# Substitutions in a nanobody against a Hyphomicrobiales transcriptional regulator

A helical tyrosine, with its broad ring and polar hydroxyl, is the most distinctive residue of the site examined on this target, a transcriptional regulatory protein from Hyphomicrobiales. All structures and binding effects were computed rather than measured, and may be mistaken.

Target sequence, possibly a single domain: MKRLEENGAIEKYVAVLNHANLGYNNIAFVEITLDKHDDKVLDRFGTALSRIPEVMEAYLVTGDYDYLIKVVVRDTDHYERFLRQSLYRIPGIRQSRTTFGLRTLKRQISIDPSKAGPP

Starting nanobody: QVKLQQSGGGLVQPGGSLRLSCAASESDIEHSLVGWYRQAPGNQRELVATILSESLKKYADSVKGRFTISRDNAKNTVYLQMNNLEPGDTAVYYCNLKRFTLYDFGEPYWGQGTQVTVSS

This is the structural model for those sequences.
Amino acid sequence: MKRLEENGAIEKYVAVLNHANLGYNNIAFVEITLDKHDDKVLDRFGTALSRIPEVMEAYLVTGDYDYLIKVVVRDTDHYERFLRQSLYRIPGIRQSRTTFGLRTLKRQISIDPSKAGPP
Amino acid sequence: QVKLQQSGGGLVQPGGSLRLSCAASESDIEHSLVGWYRQAPGNQRELVATILSESLKKYADSVKGRFTISRDNAKNTVYLQMNNLEPGDTAVYYCNLKRFTLYDFGEPYWGQGTQVTVSS
Repeated sequence: MKRLEENGAIEKYVAVLNHANLGYNNIAFVEITLDKHDDKVLDRFGTALSRIPEVMEAYLVTGDYDYLIKVVVRDTDHYERFLRQSLYRIPGIRQSRTTFGLRTLKRQISIDPSKAGPP
Repeated sequence: QVKLQQSGGGLVQPGGSLRLSCAASESDIEHSLVGWYRQAPGNQRELVATILSESLKKYADSVKGRFTISRDNAKNTVYLQMNNLEPGDTAVYYCNLKRFTLYDFGEPYWGQGTQVTVSS
């Protein structure tokens, strides 16, 4: 562990929380399409997403929509508040579509360093 | 427009069971908040159960443990399984659908209603 830190292979230490024990049992994936796609709009929108506590991951993506975000919520009322009070308050959204996760089949935070090839 | 077609219901003895169905057209239940409300004569319509996902279900306290909401996305249909029915469950049951899009945020769409009567 100490040698990986000294070489910069370890970026940081984080606790991996059991979200279900904290009442956050619900994962949603939200596809977001913006009205405009110039660099300033994309940067401002990305910054706004990063400030939303419910958003666990956010990606600018290729394809039919612009952003894919992973959101965790406690219940239906929380999901509605997230949309009304956080996501839909950001200007520039043309549409969004949500798909809910049913079961987590695999969640891996870091790649296995033992499977990286020799230097 | 969204259309909701209900089926099921009827007369049942206390302790019995019924299953209500609600099939949606022109809107996808998978991405909507769907559920059941009920209204007894002289009362306001009250929430019974809603489902947004299999892990996002809500029940009225009076039906917890006895009623189960579920959905079949392939059939675009939501179900209410009602077990251990009591006379107090007698009401007209309404299917409800809400979408949370930018342009249609929380607009309720209602089914035609289905009578459930619990009596000995």

Residues are numbered sequentially along each chain, not by an antibody convention. Each candidate was made from the running best, initially the starting nanobody, which had no reliable placement on the target.

## S55G and T101D

S55G removed a small polar side chain from the binder's CDR2 loop, and T101D put a negative charge in CDR3. Neither original residue had assignable contacts. The candidate was a poorer predicted binder and still lacked a dependable pose, leaving the loss unexplained.

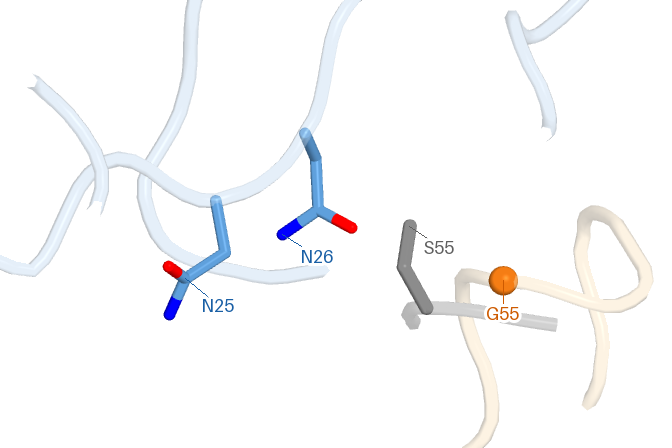
S55G near target N25 and N26, with the old side chain in gray, the new residue in orange and the target's residues in blue. Each close-up shows one of several predicted models, with close polar atoms joined by dashes; only those that persist from model to model count as bonds in the text.

## S53F and E54V

S53F and E54V made two polar CDR2 residues, both without known partners, hydrophobic. The modelled interaction got weaker. The extra nonpolar surface did not settle the nanobody on any site.

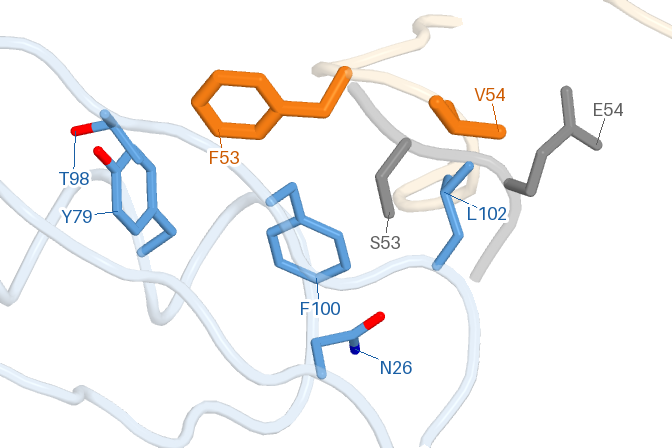
S53F and E54V with target N26, Y79, T98, F100 and L102.

## H31I, S55T and L102F

This candidate altered all three loops of the unplaced nanobody, with H31I in CDR1, S55T in CDR2 and L102F in CDR3. By the model, it was less likely to bind. Its position remained too uncertain to suggest why.

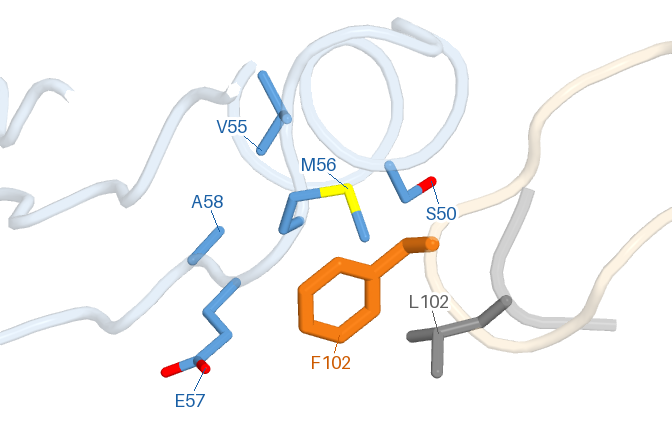
L102F near target S50, V55, M56 and E57, with the old binder overlaid on the new pose.

## L52F and F105M

L52F added an aromatic ring to CDR2, while F105M replaced one in CDR3 with a flexible chain. No partners were established for the old residues. A predicted loss followed, again without a trustworthy interface to interpret.

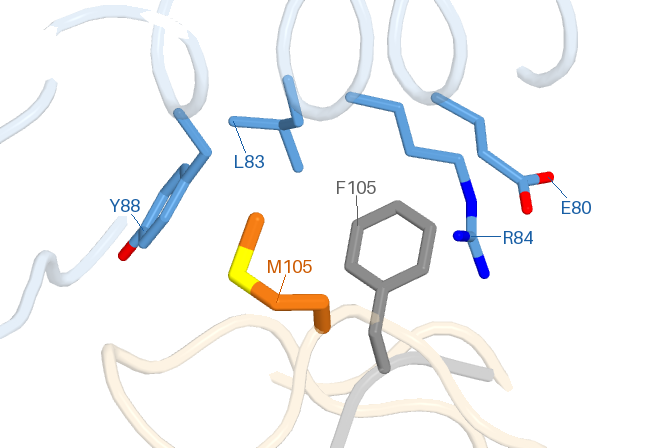
F105M with target E80, L83, R84 and Y88.

## S55R, L56R and L102I

S55R and L56R placed adjacent positive charges in CDR2, and L102I shifted a side-chain branch in CDR3, all at positions with undefined contacts. The modelled interaction weakened. No clear pose emerged, and the starting nanobody remained the running best.

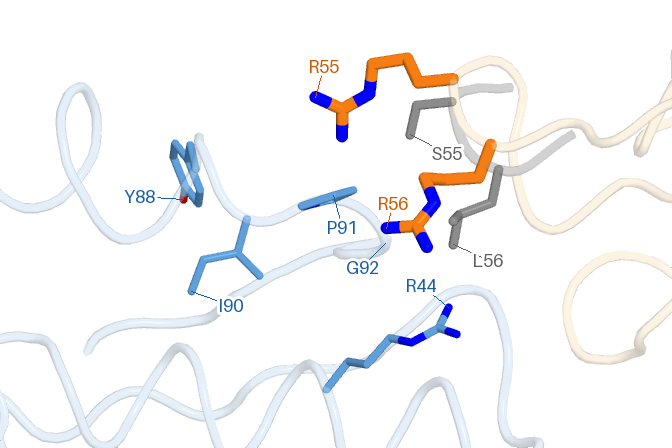
L56R and S55R near target R44, Y88, I90 and P91, with the old binder overlaid on the new pose.

## S55R and Y103Q

S55R lengthened and charged a CDR2 side chain, and Y103Q exchanged a CDR3 ring for an amide. Neither old residue had a known partner. The result was a predicted gain, and the candidate became the running best.

The nanobody now had a defined pose. Its R55 lay against target L102 and hydrogen-bonded to the backbone of target N25 and L102, while its Q103 only grazed target R94. Arginine's reach and hydrogen-bond donors suit exposed backbone carbonyls and may have helped. However, S55R had also appeared in the preceding loss, so the accompanying substitutions evidently mattered.

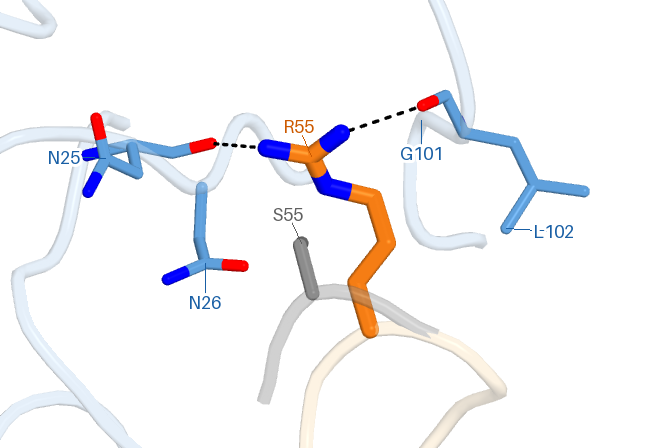
S55R with target N25, N26, G101 and L102.

## L102Y and F105Y

L102Y and F105Y introduced two tyrosines into CDR3. Binder L102 had rested on target Y88, I93 and R94, and binder F105 on target E80, L83, R84 and Y88. The predicted loss was large, and the pose became uncertain. Both residues flanking target Y88 had changed together, so neither could be blamed alone.

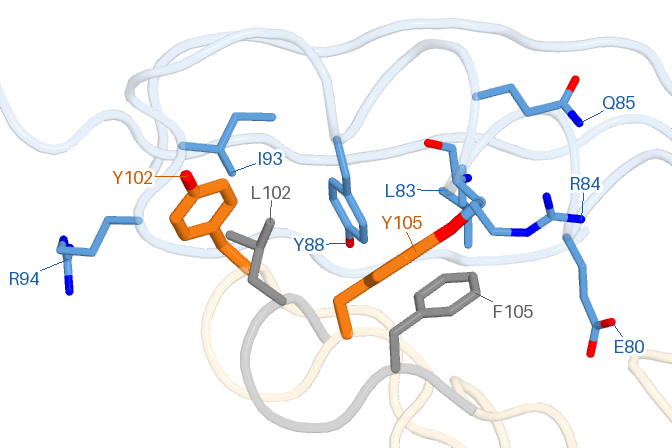
F105Y and L102Y with target E80, R84, Y88, I93 and R94.

## F100I, T101R and F105R

F100I, T101R and F105R removed two CDR3 rings and added two positive charges. Binder F100 had touched target E80 and L83 and made a backbone hydrogen bond to target Y88. Binder T101 had brushed that tyrosine, and binder F105 had covered the helical patch around it. The candidate was far less likely to bind, by the model, and had no settled placement. Arginine near target R84 may have been unfavorable, though its effect was not isolated.

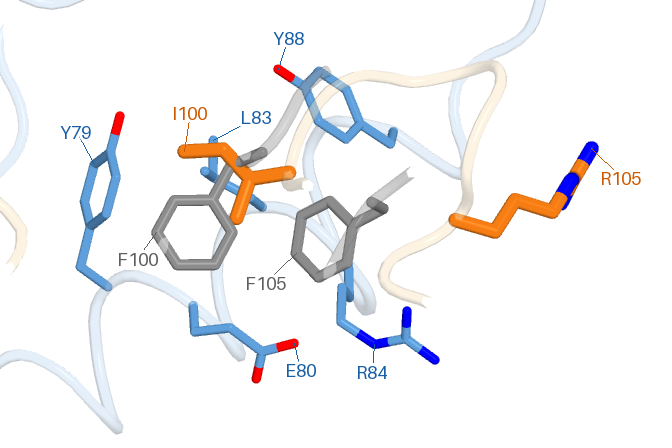
F100I and F105R with target Y79, E80, L83, R84 and Y88.

## L56Y, F100Y and F105A

L56Y enlarged a CDR2 leucine that had contacted target N26, D75 and F100. F100Y added a hydroxyl and F105A removed a ring, both at positions facing target E80 and L83. The modelled interaction got much weaker, with no reliable pose. Crowding in CDR2 and lost packing in CDR3 were both plausible causes.

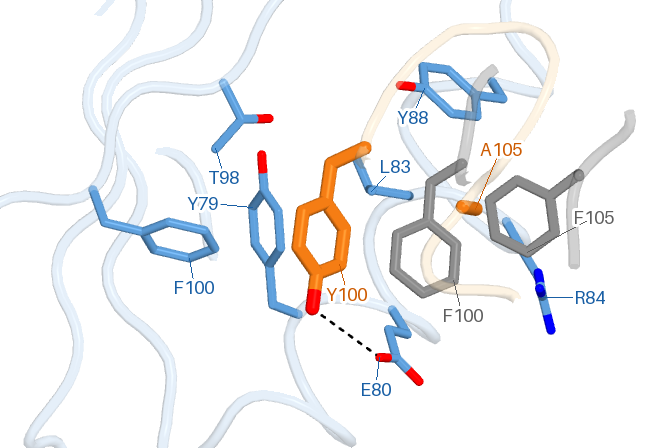
F100Y and F105A with target Y79, E80, L83, R84 and Y88.

## S53N, R55Y and L56V

S53N, R55Y and L56V reshaped CDR2, where binder S53 and L56 had touched target F100 and binder R55 had bonded to the target backbone. This was a much poorer predicted binder, whose contacts could not be assigned. Tyrosine may have failed to replace arginine's hydrogen bonds, or valine may have lacked leucine's reach.

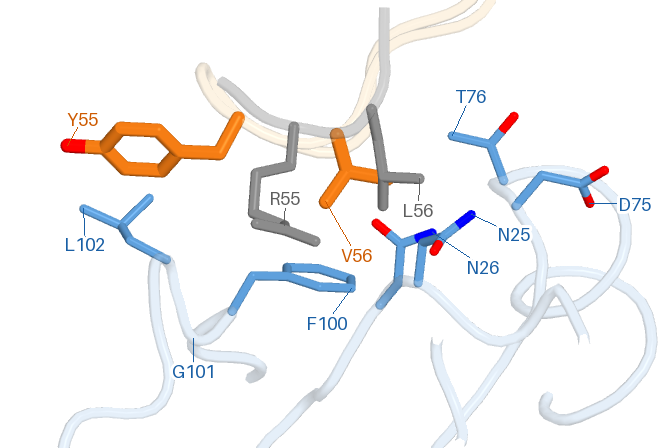
L56V and R55Y with target N25, N26, D75, F100 and L102.

## T101E and F105Y

T101E put an acid at a CDR3 position that had only skimmed target Y88. F105Y added a hydroxyl to the ring lying on target E80, L83, R84 and Y88. The pair brought a large predicted loss and left the placement in doubt. The earlier contacts offered no clear explanation.

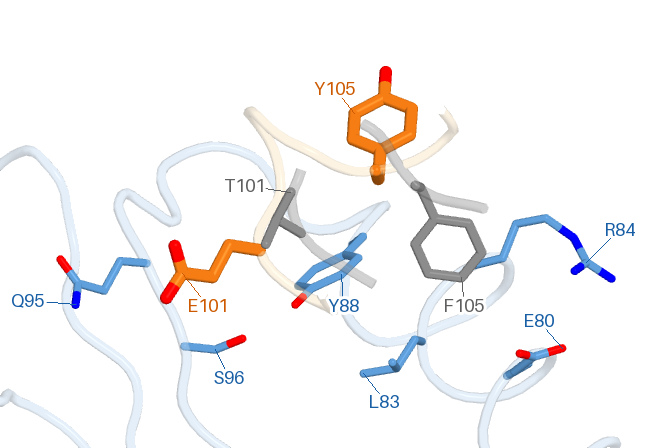
F105Y and T101E with target E80, R84, Y88, Q95 and S96.

## L52W and L56F

L52W and L56F made two CDR2 leucines aromatic. The first had sat against target T76, Y79 and F100, and the second against target N26, D75 and F100. The modelled interaction weakened sharply and lost its defined geometry. The rings may have been too bulky for the space around target F100.

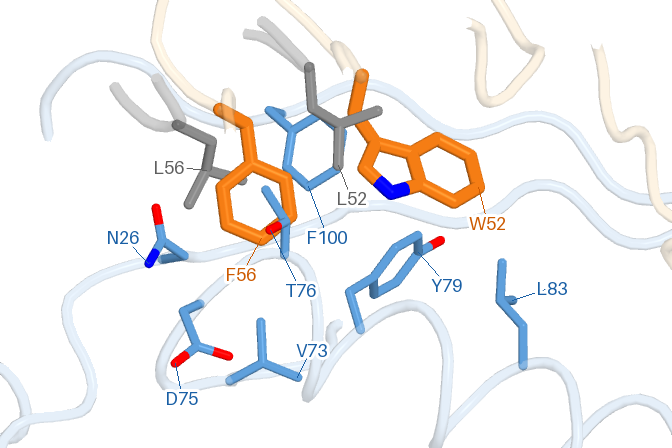
L56F and L52W with target N26, D75, T76, Y79 and F100.

## S53D, R55K and F105Y

S53D charged the serine beside target F100, R55K replaced the backbone-bonding arginine, and F105Y modified the ring beside target R84 and Y88. Binding became far less likely, by the model, and no dependable pose remained. An acid against an aromatic face, or lysine's more limited hydrogen bonding, could have contributed.

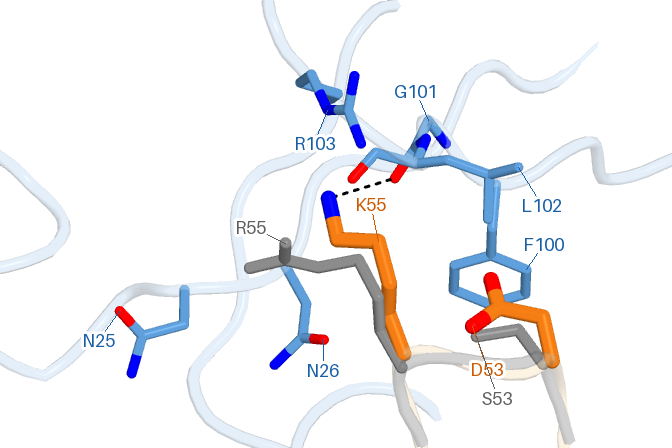
R55K and S53D with target N25, N26, F100, L102 and R103.

## L33G and F105L

L33G removed a CDR1 side chain that had touched target T76. F105L put an aliphatic group in place of the ring on target E80, L83, R84 and Y88. The candidate was a poorer predicted binder.

Binder L105 kept those partners and added a backbone hydrogen bond to target R84, and binder F100 reached target F100. However, binder G33 made no stable contact, binder L52 left target Y79, and binder S53 left target F100. Binder R55 lost its bond to target N25 and lay against the like-charged target R103. Looser packing and charge repulsion probably outweighed the additions.

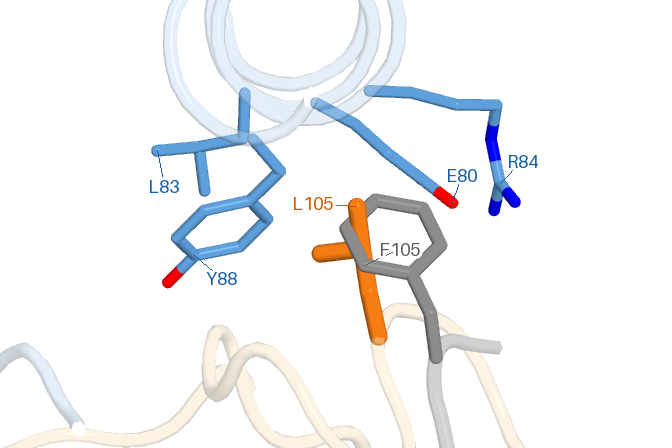
F105L with target E80, L83, R84 and Y88.

## H31R, L56T and F100I

H31R replaced a CDR1 histidine that had hydrogen-bonded to target R97 and the backbone of target T98. L56T shortened the leucine beside target F100, and F100I removed the binder ring on target E80 and L83. A large predicted loss resulted, with an unresolved pose. The β-branched threonine and isoleucine may have fitted poorly, but the three effects were inseparable.

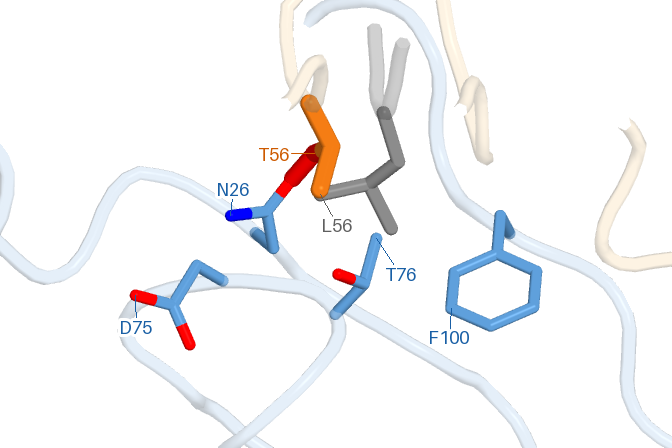
L56T with target N26, D75, T76 and F100.

## L33R and L52G

L33R charged one leucine touching target T76, and L52G removed another that had spanned target T76, Y79 and F100. The modelled interaction became much weaker, and the nanobody could not be placed with confidence. Loss of nonpolar cover over this patch was a likely reason.

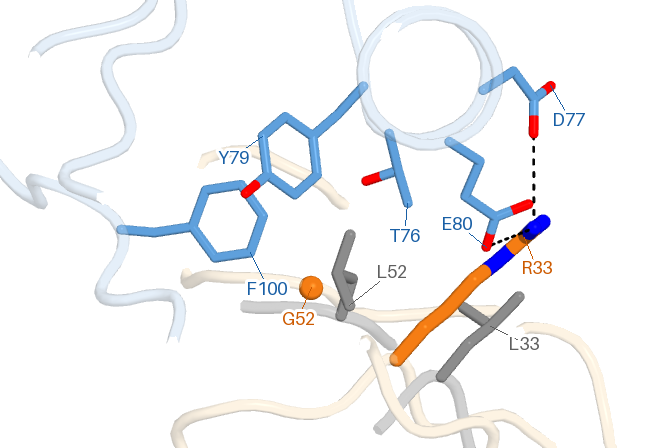
L52G and L33R with target T76, D77, Y79, E80 and F100.

## F100L and L102Y

F100L and L102Y moved the aromatic bulk along CDR3. Binder F100 had lain on target E80 and L83, and binder L102 on target Y88, I93 and R94. The candidate was a far better predicted binder and became the running best.

Binder L100 nestled against target Y79 and L83, keeping the backbone hydrogen bond to target Y88. Binder Y102 retained the leucine's partners, reached target Q95 and formed backbone hydrogen bonds with target Y88 and S96. Elsewhere, binder T50 gained a hydrogen bond to target T76, and binder L33 and L56 reached target E80 and T76, respectively. Binder H31 lost its hydrogen bonds, and binder R55 its bond to target N25.

Since L102Y had earlier appeared in a large predicted loss, its value seemed to depend on context. The smaller L100 may have let the loop settle with the tyrosine spanning helix and strand.

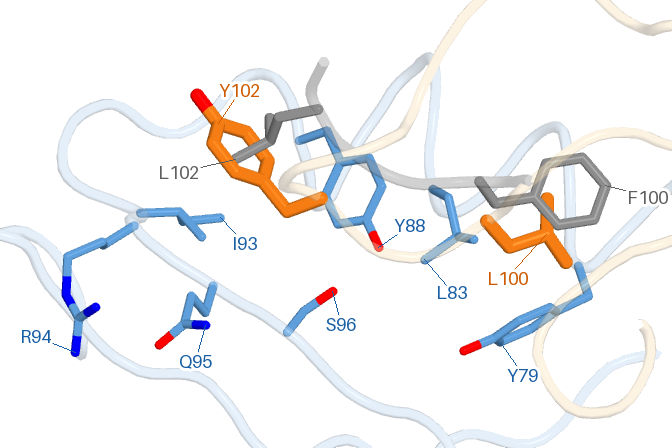
L102Y and F100L with target Y79, L83, Y88, I93, Q95 and S96.

## L56M and Y102V

L56M gave CDR2 a more flexible side chain where leucine had touched target N26, D75, T76 and F100. Y102V shrank the tyrosine lying between target Y88 and the neighboring strand. The predicted loss was large.

Binder M56 kept the same partners, but binder V102 touched only target Y88 and I93, without the backbone hydrogen bonds. Binder K58 lost packing against target D75 and T76, as did binder K98 against target E80. New contacts from binder Q103 and F105 to target R94 and E80, respectively, did not compensate. Valine's short reach was the likelier cause, although it was not tested alone.

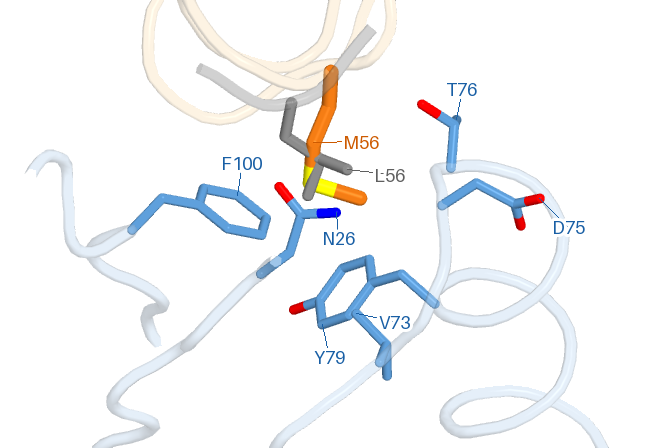
L56M with target N26, D75, T76, Y79 and F100.

## H31S, T101E and F105Y

H31S shortened a histidine by now only lightly touching target R97 and T98. T101E replaced a threonine that grazed target Y88 and S96, and F105Y extended the ring on target L83, R84 and Y88. The modelled interaction got stronger, making this candidate the running best.

Binder S31 had no persistent partner, while binder E101 lay along target S96 and R97, where its negative charge may have suited the arginine. Binder Y105 gave up target L83 but kept R84 and Y88, and hydrogen-bonded to target E80. Binder K98 lost its salt bridge to that glutamate, and binder K58 its contact with target T76. T101E and F105Y had previously caused a large predicted loss, so their accommodation here probably depended on the remodelled CDR3, on H31S, or on both.

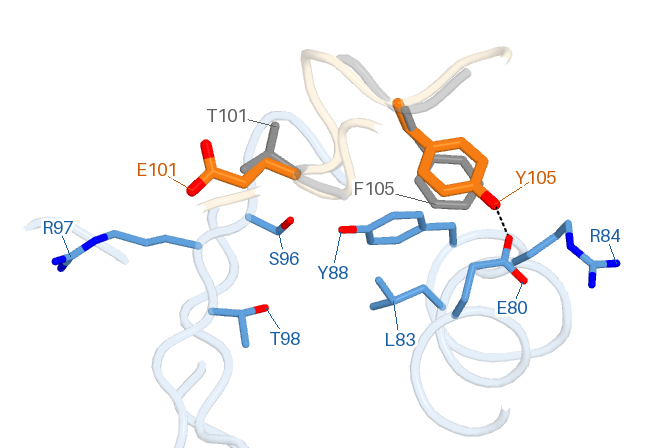
F105Y and T101E with target E80, R84, Y88, S96 and R97.

## The design with H31S, S55R, F100L, T101E, L102Y, Y103Q and F105Y

The best design overall carried these seven substitutions. It was a far better predicted binder than the starting nanobody, with a confidently modelled interface.

Final sequence: QVKLQQSGGGLVQPGGSLRLSCAASESDIESSLVGWYRQAPGNQRELVATILSERLKKYADSVKGRFTISRDNAKNTVYLQMNNLEPGDTAVYYCNLKRLEYQDYGEPYWGQGTQVTVSS

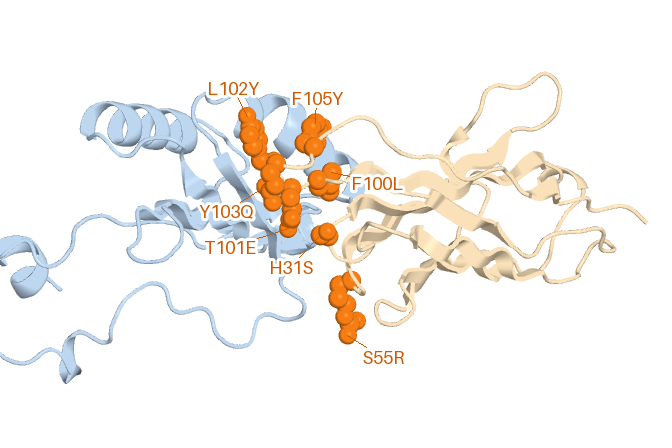
The whole final complex, with the target in pale blue, the binder in pale orange and side chains that differ from the start as orange spheres.

The predictions favored a CDR3 fitted around target Y88. Leucine at binder position 100 covered target Y79 and L83, while tyrosines at binder positions 102 and 105 combined packing against Y88 with hydrogen bonding. Long polar side chains, binder E101 and Q103, followed the target strand from Q95 to R97, with Q103 bonding to the backbone of target S96. These preferences emerged in combination, and several of the same substitutions appeared in predicted losses in other settings.

Around target T76 and F100, the predictions favored keeping leucines at binder positions 33, 52 and 56, a small serine at 53 and a hydrogen-bonding threonine at 50. At the edges, binder R55 rested on target L102, and binder K58 formed salt bridges with target D75 and D77. Every candidate that replaced one of those three leucines or binder S53 was a poorer predicted binder, although none tested a substitution alone. The model therefore argued against enlarging, truncating or charging those side chains, and against giving up the rings at binder positions 102 and 105.